# Mutating an antibody Fv against a DNA alkylation repair protein

Target sequence: MPYIVGGYLFDKPRDVLYDLARSQNLWERRTAIVSTAYFIKQGDVADTFTIAEMLLNDDHDLIHKALGGWLREAGKKDQQELLRFLDLHAATMPRTALRYAIEHLDKAQRDHYRGMKQAM

Starting Fv: VH: QVQLQQPGAELVKPGASVKMSCKASGYTDTDYWMTWVKQRPGQGLEWIGDIFFEDGETNYNEKFKSKATLTVDTSSSTAYMQLRSLTSEDSAVYYCARDIYEGGEYLGGLVYWGQGTSVTVSS VL: DIVLTQSPVSLAVSLGQRATISCRASESVVLADSNLMYWYQQKPGQAPKLLIYRASNLYSGIPARFSGSGSRTDFTLTIHPVEADDVATYYCQQIRKIPYTFGGGTKLEIK

Structure prediction before any mutation:
């Protein structure tokens, strides 16, 4: 289902995707980030990182897992963009999302980003 | 204050196995690596591997991958290392040591050390 | 594996003088602008003790006469002034890439 939305939007204006990310409906917000999966398969990671930034403060665990999982997949296509995103957001992003996002980085990188925490 | 307690000595026969403990106290977090280090008499330090206390993820020096097995028991705050198929080359002091987070970042250095377990392999 | 080569293997220094210990890595130990190089002191019969983290940062409780410097592949531990309590073996360690190797050690003695 997410690949259907992404496939439809691939060569079209993607405004509806960003409308979904702003929705009050949990499943529409999840659809926004998961729909970028099709773009990632085509090598287009920009929307994944943009929508991820919009969803960083979401309270739902389902959003955190989707966010982290698709950041990880986008990073497989463009690791430098993932590292740039993590440099900005690792300290404040949801820990579940971070854990998923860094899964395929090397151990030193994972320890670095996992250790970026707001001071208690 | 964090303390790592290790048994002082183990005398074992060639071909046997030994499992040694490293009990942590004065610390409740599980977000840290417990590291194991070998030092033969009169020799330098060798990194064996480490284990993440919370989830048991392990990393090994390839040299020790067939020799050592690292485990943790979070309920007793204890890390374990088992050495198998012991030979005289395994006679050494084995340290456990752990890193820390400080000031909202991963420090990385081995700040807390056990006093070491002296393993002697003899017939 | 990242090989760490320490020099000298041993040195003898008069009280009050400067001791300089080198550690050279076979490849860069940098991550995110940080040098993942560490220095330890080990006295006979004791566990190692952390002195310097991330190449140049003095760990809490370590006397200011210890200092670290260097970057990427070339690192130095300096002890000035040398005191009798500094008789020990000194090790560098990198944590950039597993296995987290140590240098071979440098034994410091008082002349």
């Amino acid at each position: 289902m997410p690949y259907i939305v992404g496939g439809y939007l691939f060569d079209k204006p993607r405004d509806v995707l960003y409308d979904l990310a702003r929705s009050q409906n949990l499943w529409e917000r999840r659809t926004a980030i998961v729909s970028t999966a099709y773009f990632i398969k085509q090598g287009d990671v920009a929307d994944t990182f943009t929508i991820a930034e919009m969803l960083l403060n979401d309270d739902h665990d389902l959003i955190h897992k989707a966010l982290g999982g698709w950041l990880r997949e986008a990073g497989k296509k463009d690791q430098q963009e993932l590292l740039r995103f993590l440099d900005l957001h690792a300290a404040t992003m949801p820990r579940t999302a971070l854990r998923y996002a860094i899964e395929h980085l090397d151990k030193a990188q994972r320890d670095h980003y996992r250790g970026m925490k707001q001071a208690m | 204050q964090v303390q790592l307690q290790q048994p002082g000595a183990e005398l074992v026969k060639p071909g046997a196995s030994v499992k040694m403990s490293c009990k942590a106290s004065g610390y409740t977090d599980t977000d840290y690596w417990m590291t194991w280090v070998k030092q033969r008499p009169g020799q330098g330090l060798e990194w064996i591997g480490d284990i993440f206390f919370e989830d048991g993820e392990t990393n090994y020096n390839e040299k020790f991958k067939s020799k050592a097995t690292l485990t943790v028991d979070t309920s007793s705050s204890t890390a374990y290392m088992q050495l198998r198929s012991l030979t005289s080359e395994d006679s050494a002091v084995y340290y456990c040591a752990r890193d820390i987070y400080e000031g909202g970042e991963y420090l990385g250095g081995l700040v807390y050390w056990g006093q070491g377990t002296s393993v002697t392999v003899s017939s | 594996d990242i090989v760490l080569t320490q020099s000298p293997v041993s040195l003898a220094v008069s009280l009050g003088q400067r001791a300089t210990i080198s550690c050279r890595a076979s490849e860069s130990v940098v991550l995110a602008d940080s040098n993942l190089m560490y220095w330890y002191q080990q006295k006979p019969g004791q566990a190692p003790k952390l002195l310097i983290y991330r190449a140049s940062n003095l760990y809490s409780g370590i006397p200011a006469r210890f200092s670290g410097s260097g970057s990427r592949t070339d690192f130095t531990l300096t002890i000035h002034p040398v005191e009798a309590d500094d008789v020990a073996t000194y090790y560098c360690q990198q944590i950039r890439k597993i296995p987290y190797t140590f240098g071979g050690g440098t034994k410091l003695e008082i002349k």

The target is a DNA alkylation repair protein from the Terrabacteria group, possibly a single domain of it. The site is largely helical and rich in charge, centered on the stretch from D106 to K117. Nothing here has been tested at the bench: all structures and binding effects are computed.

Numbering is sequential along each chain. Antibody residues carry a VH or VL label, and unlabeled residues belong to the target. Each round mutates the parent sequence, the best design so far.

## Around K107 and the edges of the site

Round 1 combines VH D50G/N59L with VL I95V. In CDR-H2, VH D50 forms a salt bridge with K107 and VH N59 rests against the same lysine, while VL I95 only grazes A108. According to the prediction, this variant binds far worse than the parent sequence. No reliable pose emerges. Removing a countercharge from K107 is a plausible cause, though the mutations are not tested separately.

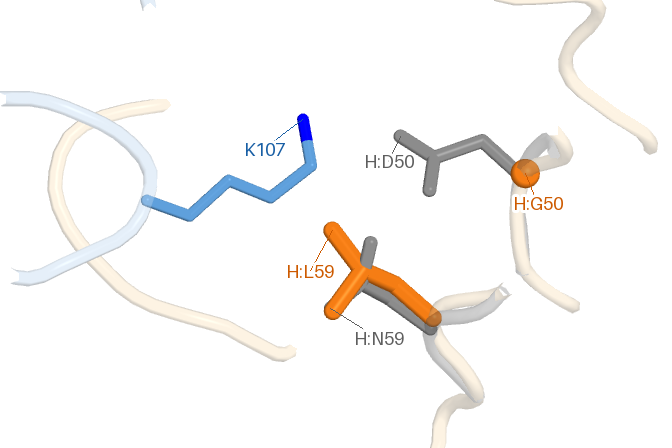
VH D50G/N59L near target K107, overlaid on the parent's pose, with old side chains in gray, new ones in orange and target residues in blue. In every panel, a dashed line is a polar contact in that particular model; some don't hold up in repeat predictions, and the text doesn't count them.

Round 2 tries VL Y59H/I98T. VL Y59 has no lasting contact with the target, and VL I98 just brushes K107. The variant is predicted to be about as strong a binder as the parent, which is retained. Both positions stay peripheral, probably explaining the tolerance. A backbone hydrogen bond between VH E105 and G115 disappears at no evident cost.

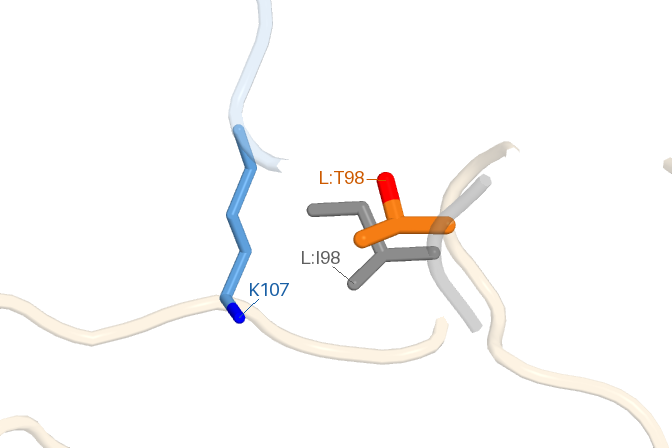
VL I98T beside target K107.

Round 3 introduces VH E57R/G104K/E105Q. VH E57 pairs with R110, while VH G104 and VH E105, in CDR-H3, make backbone hydrogen bonds to K117 and G115, respectively. These mutations may render the antibody far less potent at binding, by the model's estimate. The complex has no dependable pose. All three make the antibody more positive, which probably suits a lysine- and arginine-rich site poorly.

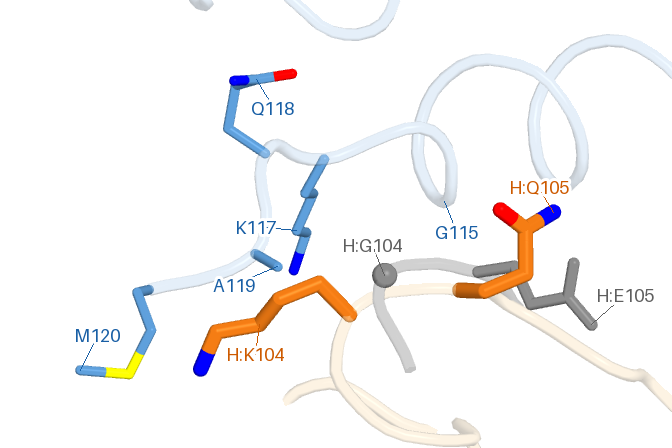
VH G104K/E105Q with target G115 and K117 through M120.

Round 4 tests VL A32V/I95V. VL A32, in CDR-L1, lies against H112, and VL I95 skims A108. Predicted binding stays roughly put, and so does the parent sequence. The valines reproduce the old contacts, although the VH E105 backbone bond drops out again. Since VL I95V is tolerated here, the VH mutations become the likelier culprits in round 1.

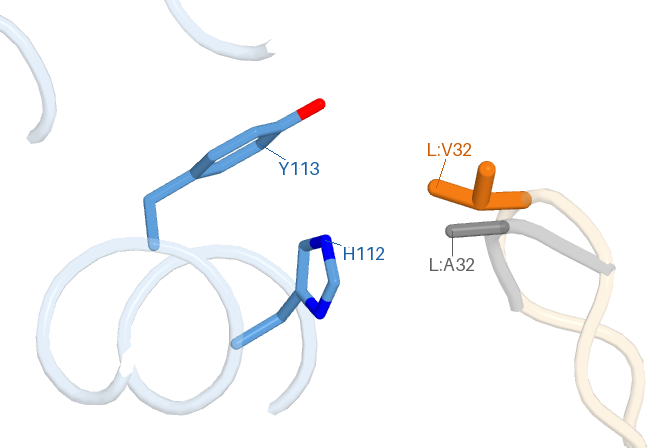
VL A32V next to target H112 and Y113.

## The heavy-chain loops and nearby salt bridges

Round 5 joins VH D31W/V111A with VL R96F. VH D31, in CDR-H1, forms a salt bridge with K117, and VL R96, in CDR-L3, forms one with D106. VH V111 makes no consistent contact. The variant loses a great deal of predicted affinity and cannot be placed with confidence. Giving up charge pairs at both ends of the site may be too much, but individual costs are unknown.

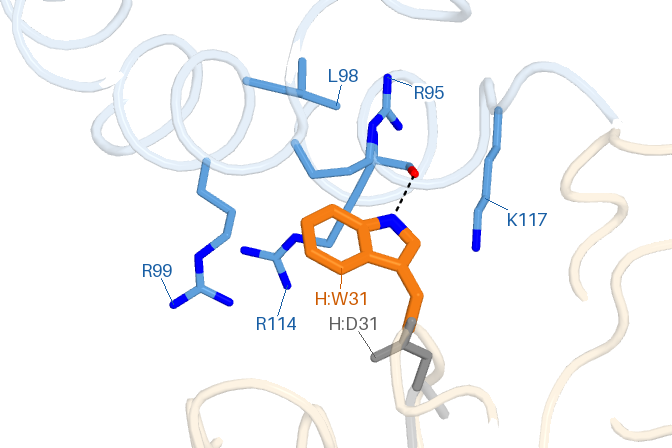
VH D31W among target R95, R99, R114 and K117.

Round 6 makes VH W33Y/E105G. VH W33 packs against K107 and D111 and hydrogen-bonds to the latter, while VH E105 holds G115 through its backbone. My read of the model is a probable loss in affinity. The tyrosine keeps the tryptophan's contacts and adds a hydrogen bond to R114, but CDR-H3 loses its backbone bonds to G115 and K117. A more flexible loop, owing to the extra glycine, could be responsible.

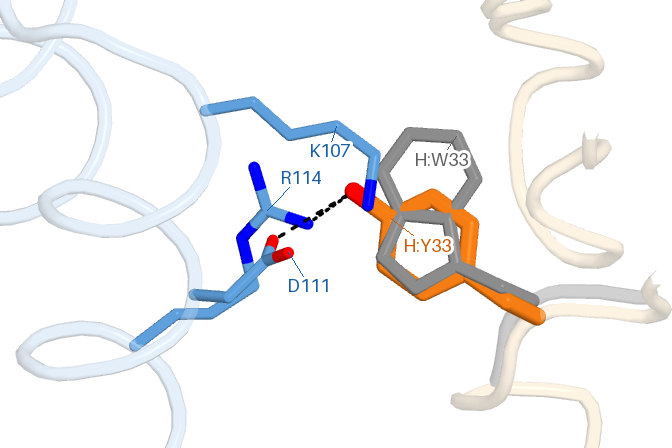
VH W33Y with target K107, D111 and R114.

Round 7 tries VH N59Q/E105T, changing a residue that leans on K107 and the backbone partner of G115. The prediction has this variant binding much worse than the parent, with no trustworthy pose. The longer glutamine may crowd K107, or the branched threonine may distort CDR-H3. Even modest polar substitutions can matter when space or loop shape is constrained.

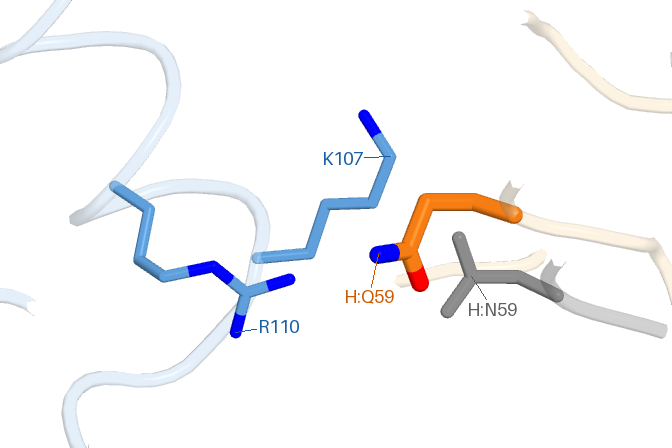
VH N59Q near target K107 and R110.

Round 8 applies VH D31S/D50Y/Y106V. The aspartates pair with K117 and K107, respectively, and the VH Y106 ring lies against D111. This variant is computed to be a far weaker binder, and its position on the target is unresolved. It sheds both acidic partners and a broad packing surface, any of which could contribute.

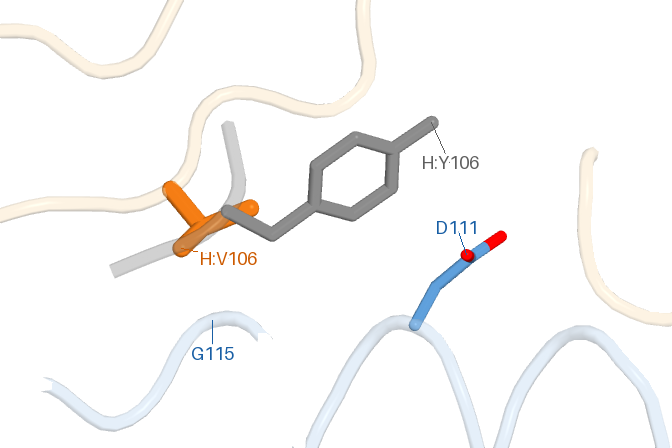
VH Y106V overlaid on the parent's pose, with target D111 and G115.

Round 9 rewrites CDR-H3 with VH Y101K/G104S/E105F. VH Y101 covers G115, and the other two positions supply the loop's backbone hydrogen bonds. The model suggests that this may leave the antibody much less potent at binding. No convincing pose is found. Added positive charge near K117 is one possible reason, and losing a glycine that lets the loop turn is another.

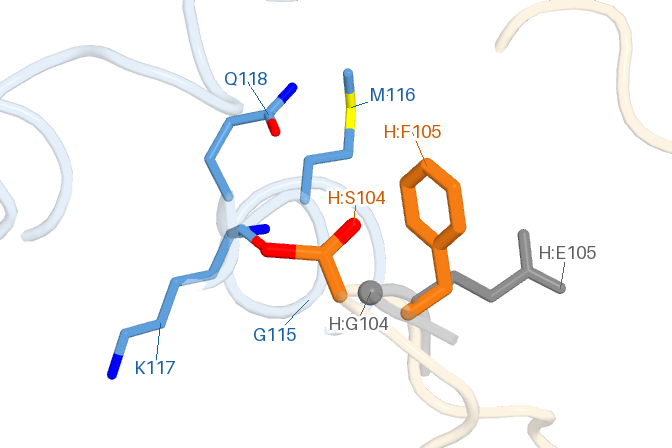
VH G104S/E105F alongside target G115 through Q118.

## The H112 face, K107 and CDR-H3

Round 10 pairs VL A32F/Y100E. VL A32 touches only H112, while VL Y100, in CDR-L3, packs against K107 and hydrogen-bonds to it. Predicted binding goes up, and this variant becomes the parent sequence.

The phenylalanine spans L83, H112 and Y113, a patch the valine of round 4 does not cover. The glutamate forms a salt bridge with K107, and VL I98 now settles against that lysine too. Greater nonpolar burial and better charge pairing may both help, evidently outweighing the loss of the VH G104 backbone bond to K117. Neither mutation is tested alone.

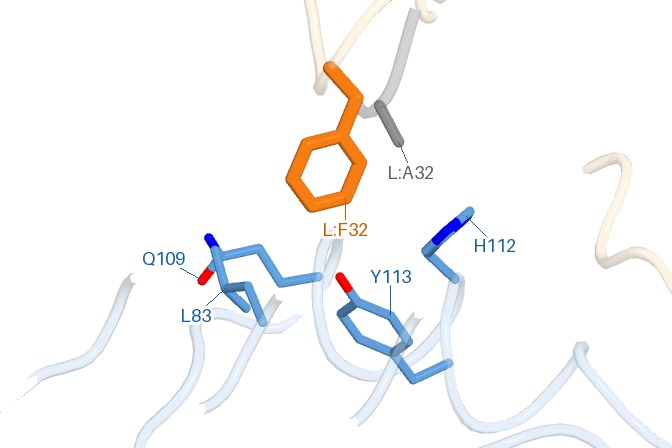
VL A32F with target L83, Q109, H112 and Y113.

Round 11 puts VH D50Y/G104D into the new parent. VH D50 still pairs with K107, while VH G104 now only skims G115, M116 and K117. The variant is expected to lose affinity heavily, and it yields no credible pose. Every variant lacking VH D50 has fared this way, suggesting that its salt bridge matters. The same is true of VH G104 replacements, however, so loop geometry is an equally reasonable suspect.

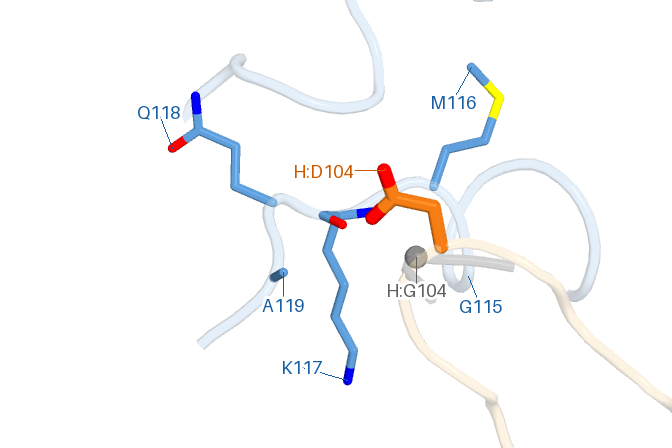
VH G104D overlaid on the parent's pose, with target G115 through A119.

Round 12 combines VH Y101F/Y106V with VL L31I. The tyrosines pack against G115 and D111, respectively, and VL L31 contacts A108 and Q109. I read the prediction as a probable large drop in affinity. There is no reliable pose to inspect. VH Y106V, shared with round 8, is the least conservative mutation, and valine may be too small to replace the ring.

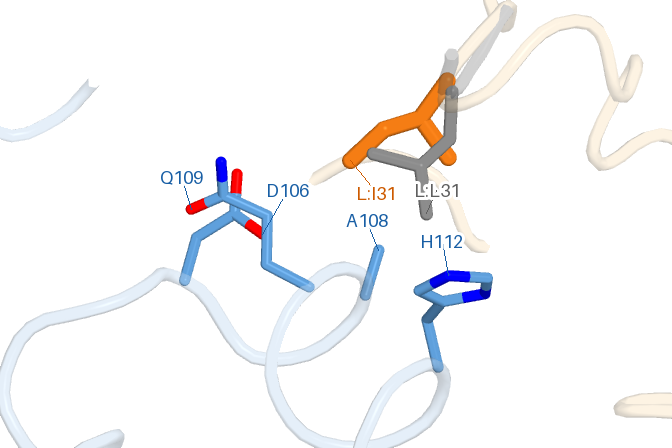
VL L31I near target D106, A108, Q109 and H112.

## CDR-H1 and the stretch from D111 to K117

Round 13 tests VH D31W/E105Q, altering the salt-bridge partner of K117 and the backbone partner of G115. According to the model, the variant binds worse than the parent. The glutamine preserves the backbone bond, while the tryptophan packs against R114. That packing apparently fails to repay the lost charge pair, though removing the second acid may also cost something.

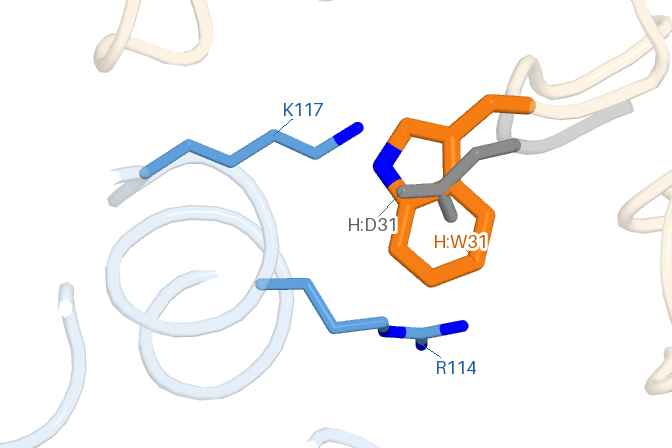
VH D31W with target R114 and K117.

Round 14 couples VH D31W with VL V30I. VH D31 pairs with K117, and VL V30 has no persistent target contact. This variant is a weaker binder in the prediction. The tryptophan again lies against R114, and the isoleucine stays out of the interface. Together with round 13, this points to VH D31W as unfavorable in this parent.

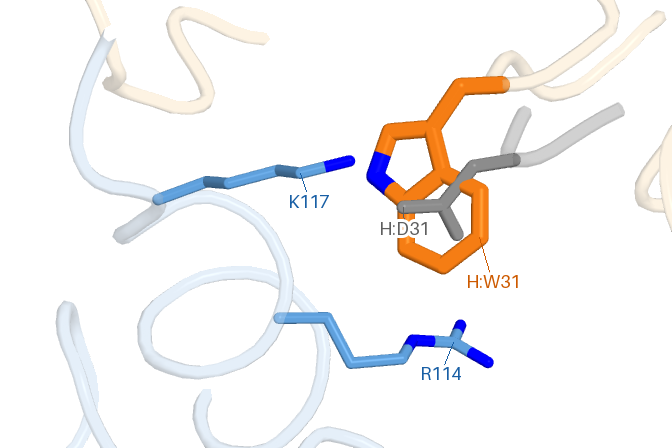
VH D31W shown beside target R114 and K117.

Round 15 makes VH D31W/W33Q/Y106W. Besides the VH D31 salt bridge to K117, this affects VH W33, which contacts K107 and hydrogen-bonds to D111, and VH Y106, which packs against D111. The computed result is that the trio may render the antibody more potent at binding. It becomes the parent sequence.

VH W31 now packs against both R95 and R114 and hydrogen-bonds to the R114 backbone. VH Q33 hydrogen-bonds to D111 and R114, and VH W106 covers H112 as well as D111. Elsewhere, VH D55 meets R99, VH N59 hydrogen-bonds to R110, and the VH G104 bond to K117 returns. Perhaps the slimmer glutamine lets CDR-H1 settle so that its new tryptophan fits better. The gain belongs to the combination, a reminder that a mutation's value can depend on its neighbors.

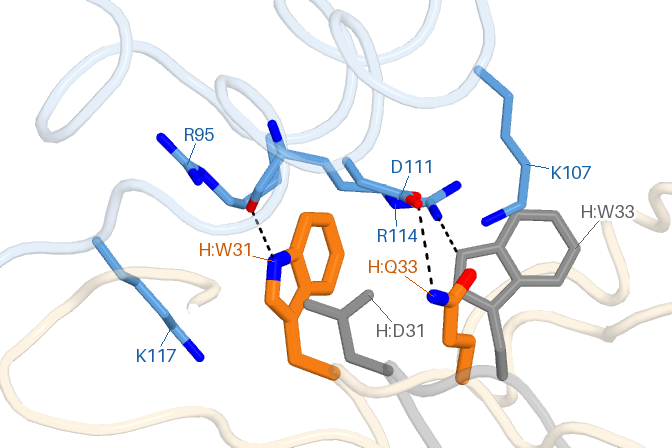
VH D31W/W33Q with target R95, K107, D111, R114 and K117.

## The two ends of the site

Round 16 brings together VH D29E/G103A and VL R96K. VH D29 grazes K117, VH G103 has no regular contact, and VL R96 pairs with D106. Predicted binding goes sharply down. The lysine merely brushes A108, the glutamate barely reaches Q118, and the alanine stays off the target. VL F32 gains contact with Q109, but the VH G104 backbone bond is lost. The broken D106 salt bridge is a likely contributor: lysine keeps arginine's charge without its reach or hydrogen-bonding geometry.

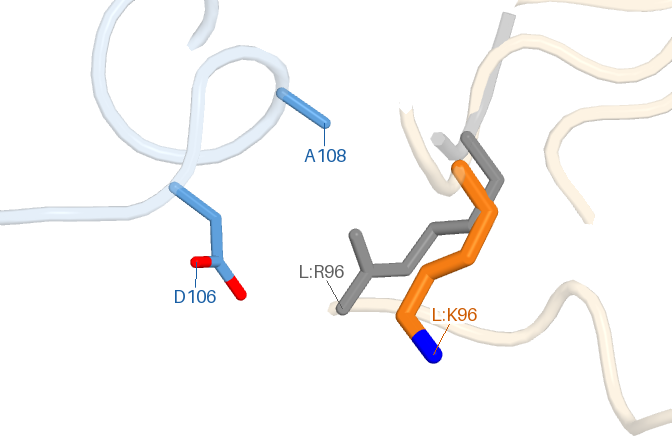
VL R96K near target D106 and A108.

## What the site asks of a binder

The best design comes from round 15 and carries VH D31W/W33Q/Y106W and VL A32F/Y100E. It is predicted to bind far better than the starting Fv, with moderate confidence in the modelled interface.

Final Fv: VH: QVQLQQPGAELVKPGASVKMSCKASGYTDTWYQMTWVKQRPGQGLEWIGDIFFEDGETNYNEKFKSKATLTVDTSSSTAYMQLRSLTSEDSAVYYCARDIYEGGEWLGGLVYWGQGTSVTVSS VL: DIVLTQSPVSLAVSLGQRATISCRASESVVLFDSNLMYWYQQKPGQAPKLLIYRASNLYSGIPARFSGSGSRTDFTLTIHPVEADDVATYYCQQIRKIPETFGGGTKLEIK

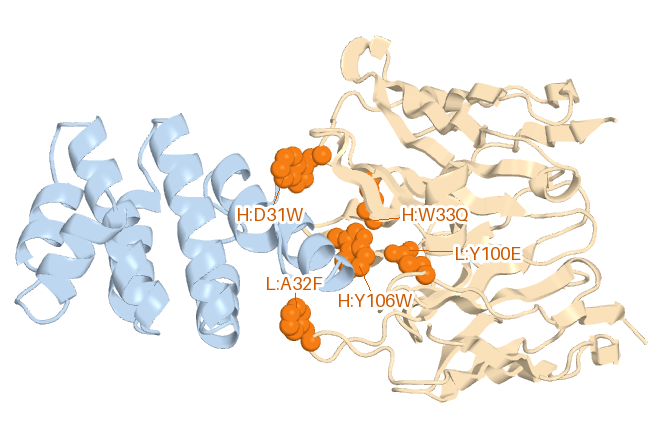
The whole final complex, with the target in pale blue, the antibody in pale orange and the mutated side chains as orange spheres.

The predictions favor acidic partners for the target's basic center: VH D50 and VL E100 at K107, and VH E57 at R110 and R114. VL E100 does sit close to the like-charged D111, a possible liability. At D106, they favor the arginine of VL R96.

Around these charges, they favor broad aromatic side chains: VL F32 over L83, H112 and Y113, VH W106 over D111 and H112, VH F52 against R114, and VH Y101 over G115. VH W31, against R95 and R114, is favored only in company with the polar VH Q33 and VH W106.

The models discourage combinations that make the heavy-chain loops more positive, remove VH D50 or VL R96, shrink VH Y106 to valine, or replace VH N59 or VH G104. Those warnings come from grouped mutations, so they identify risky positions without fixing the cost of each.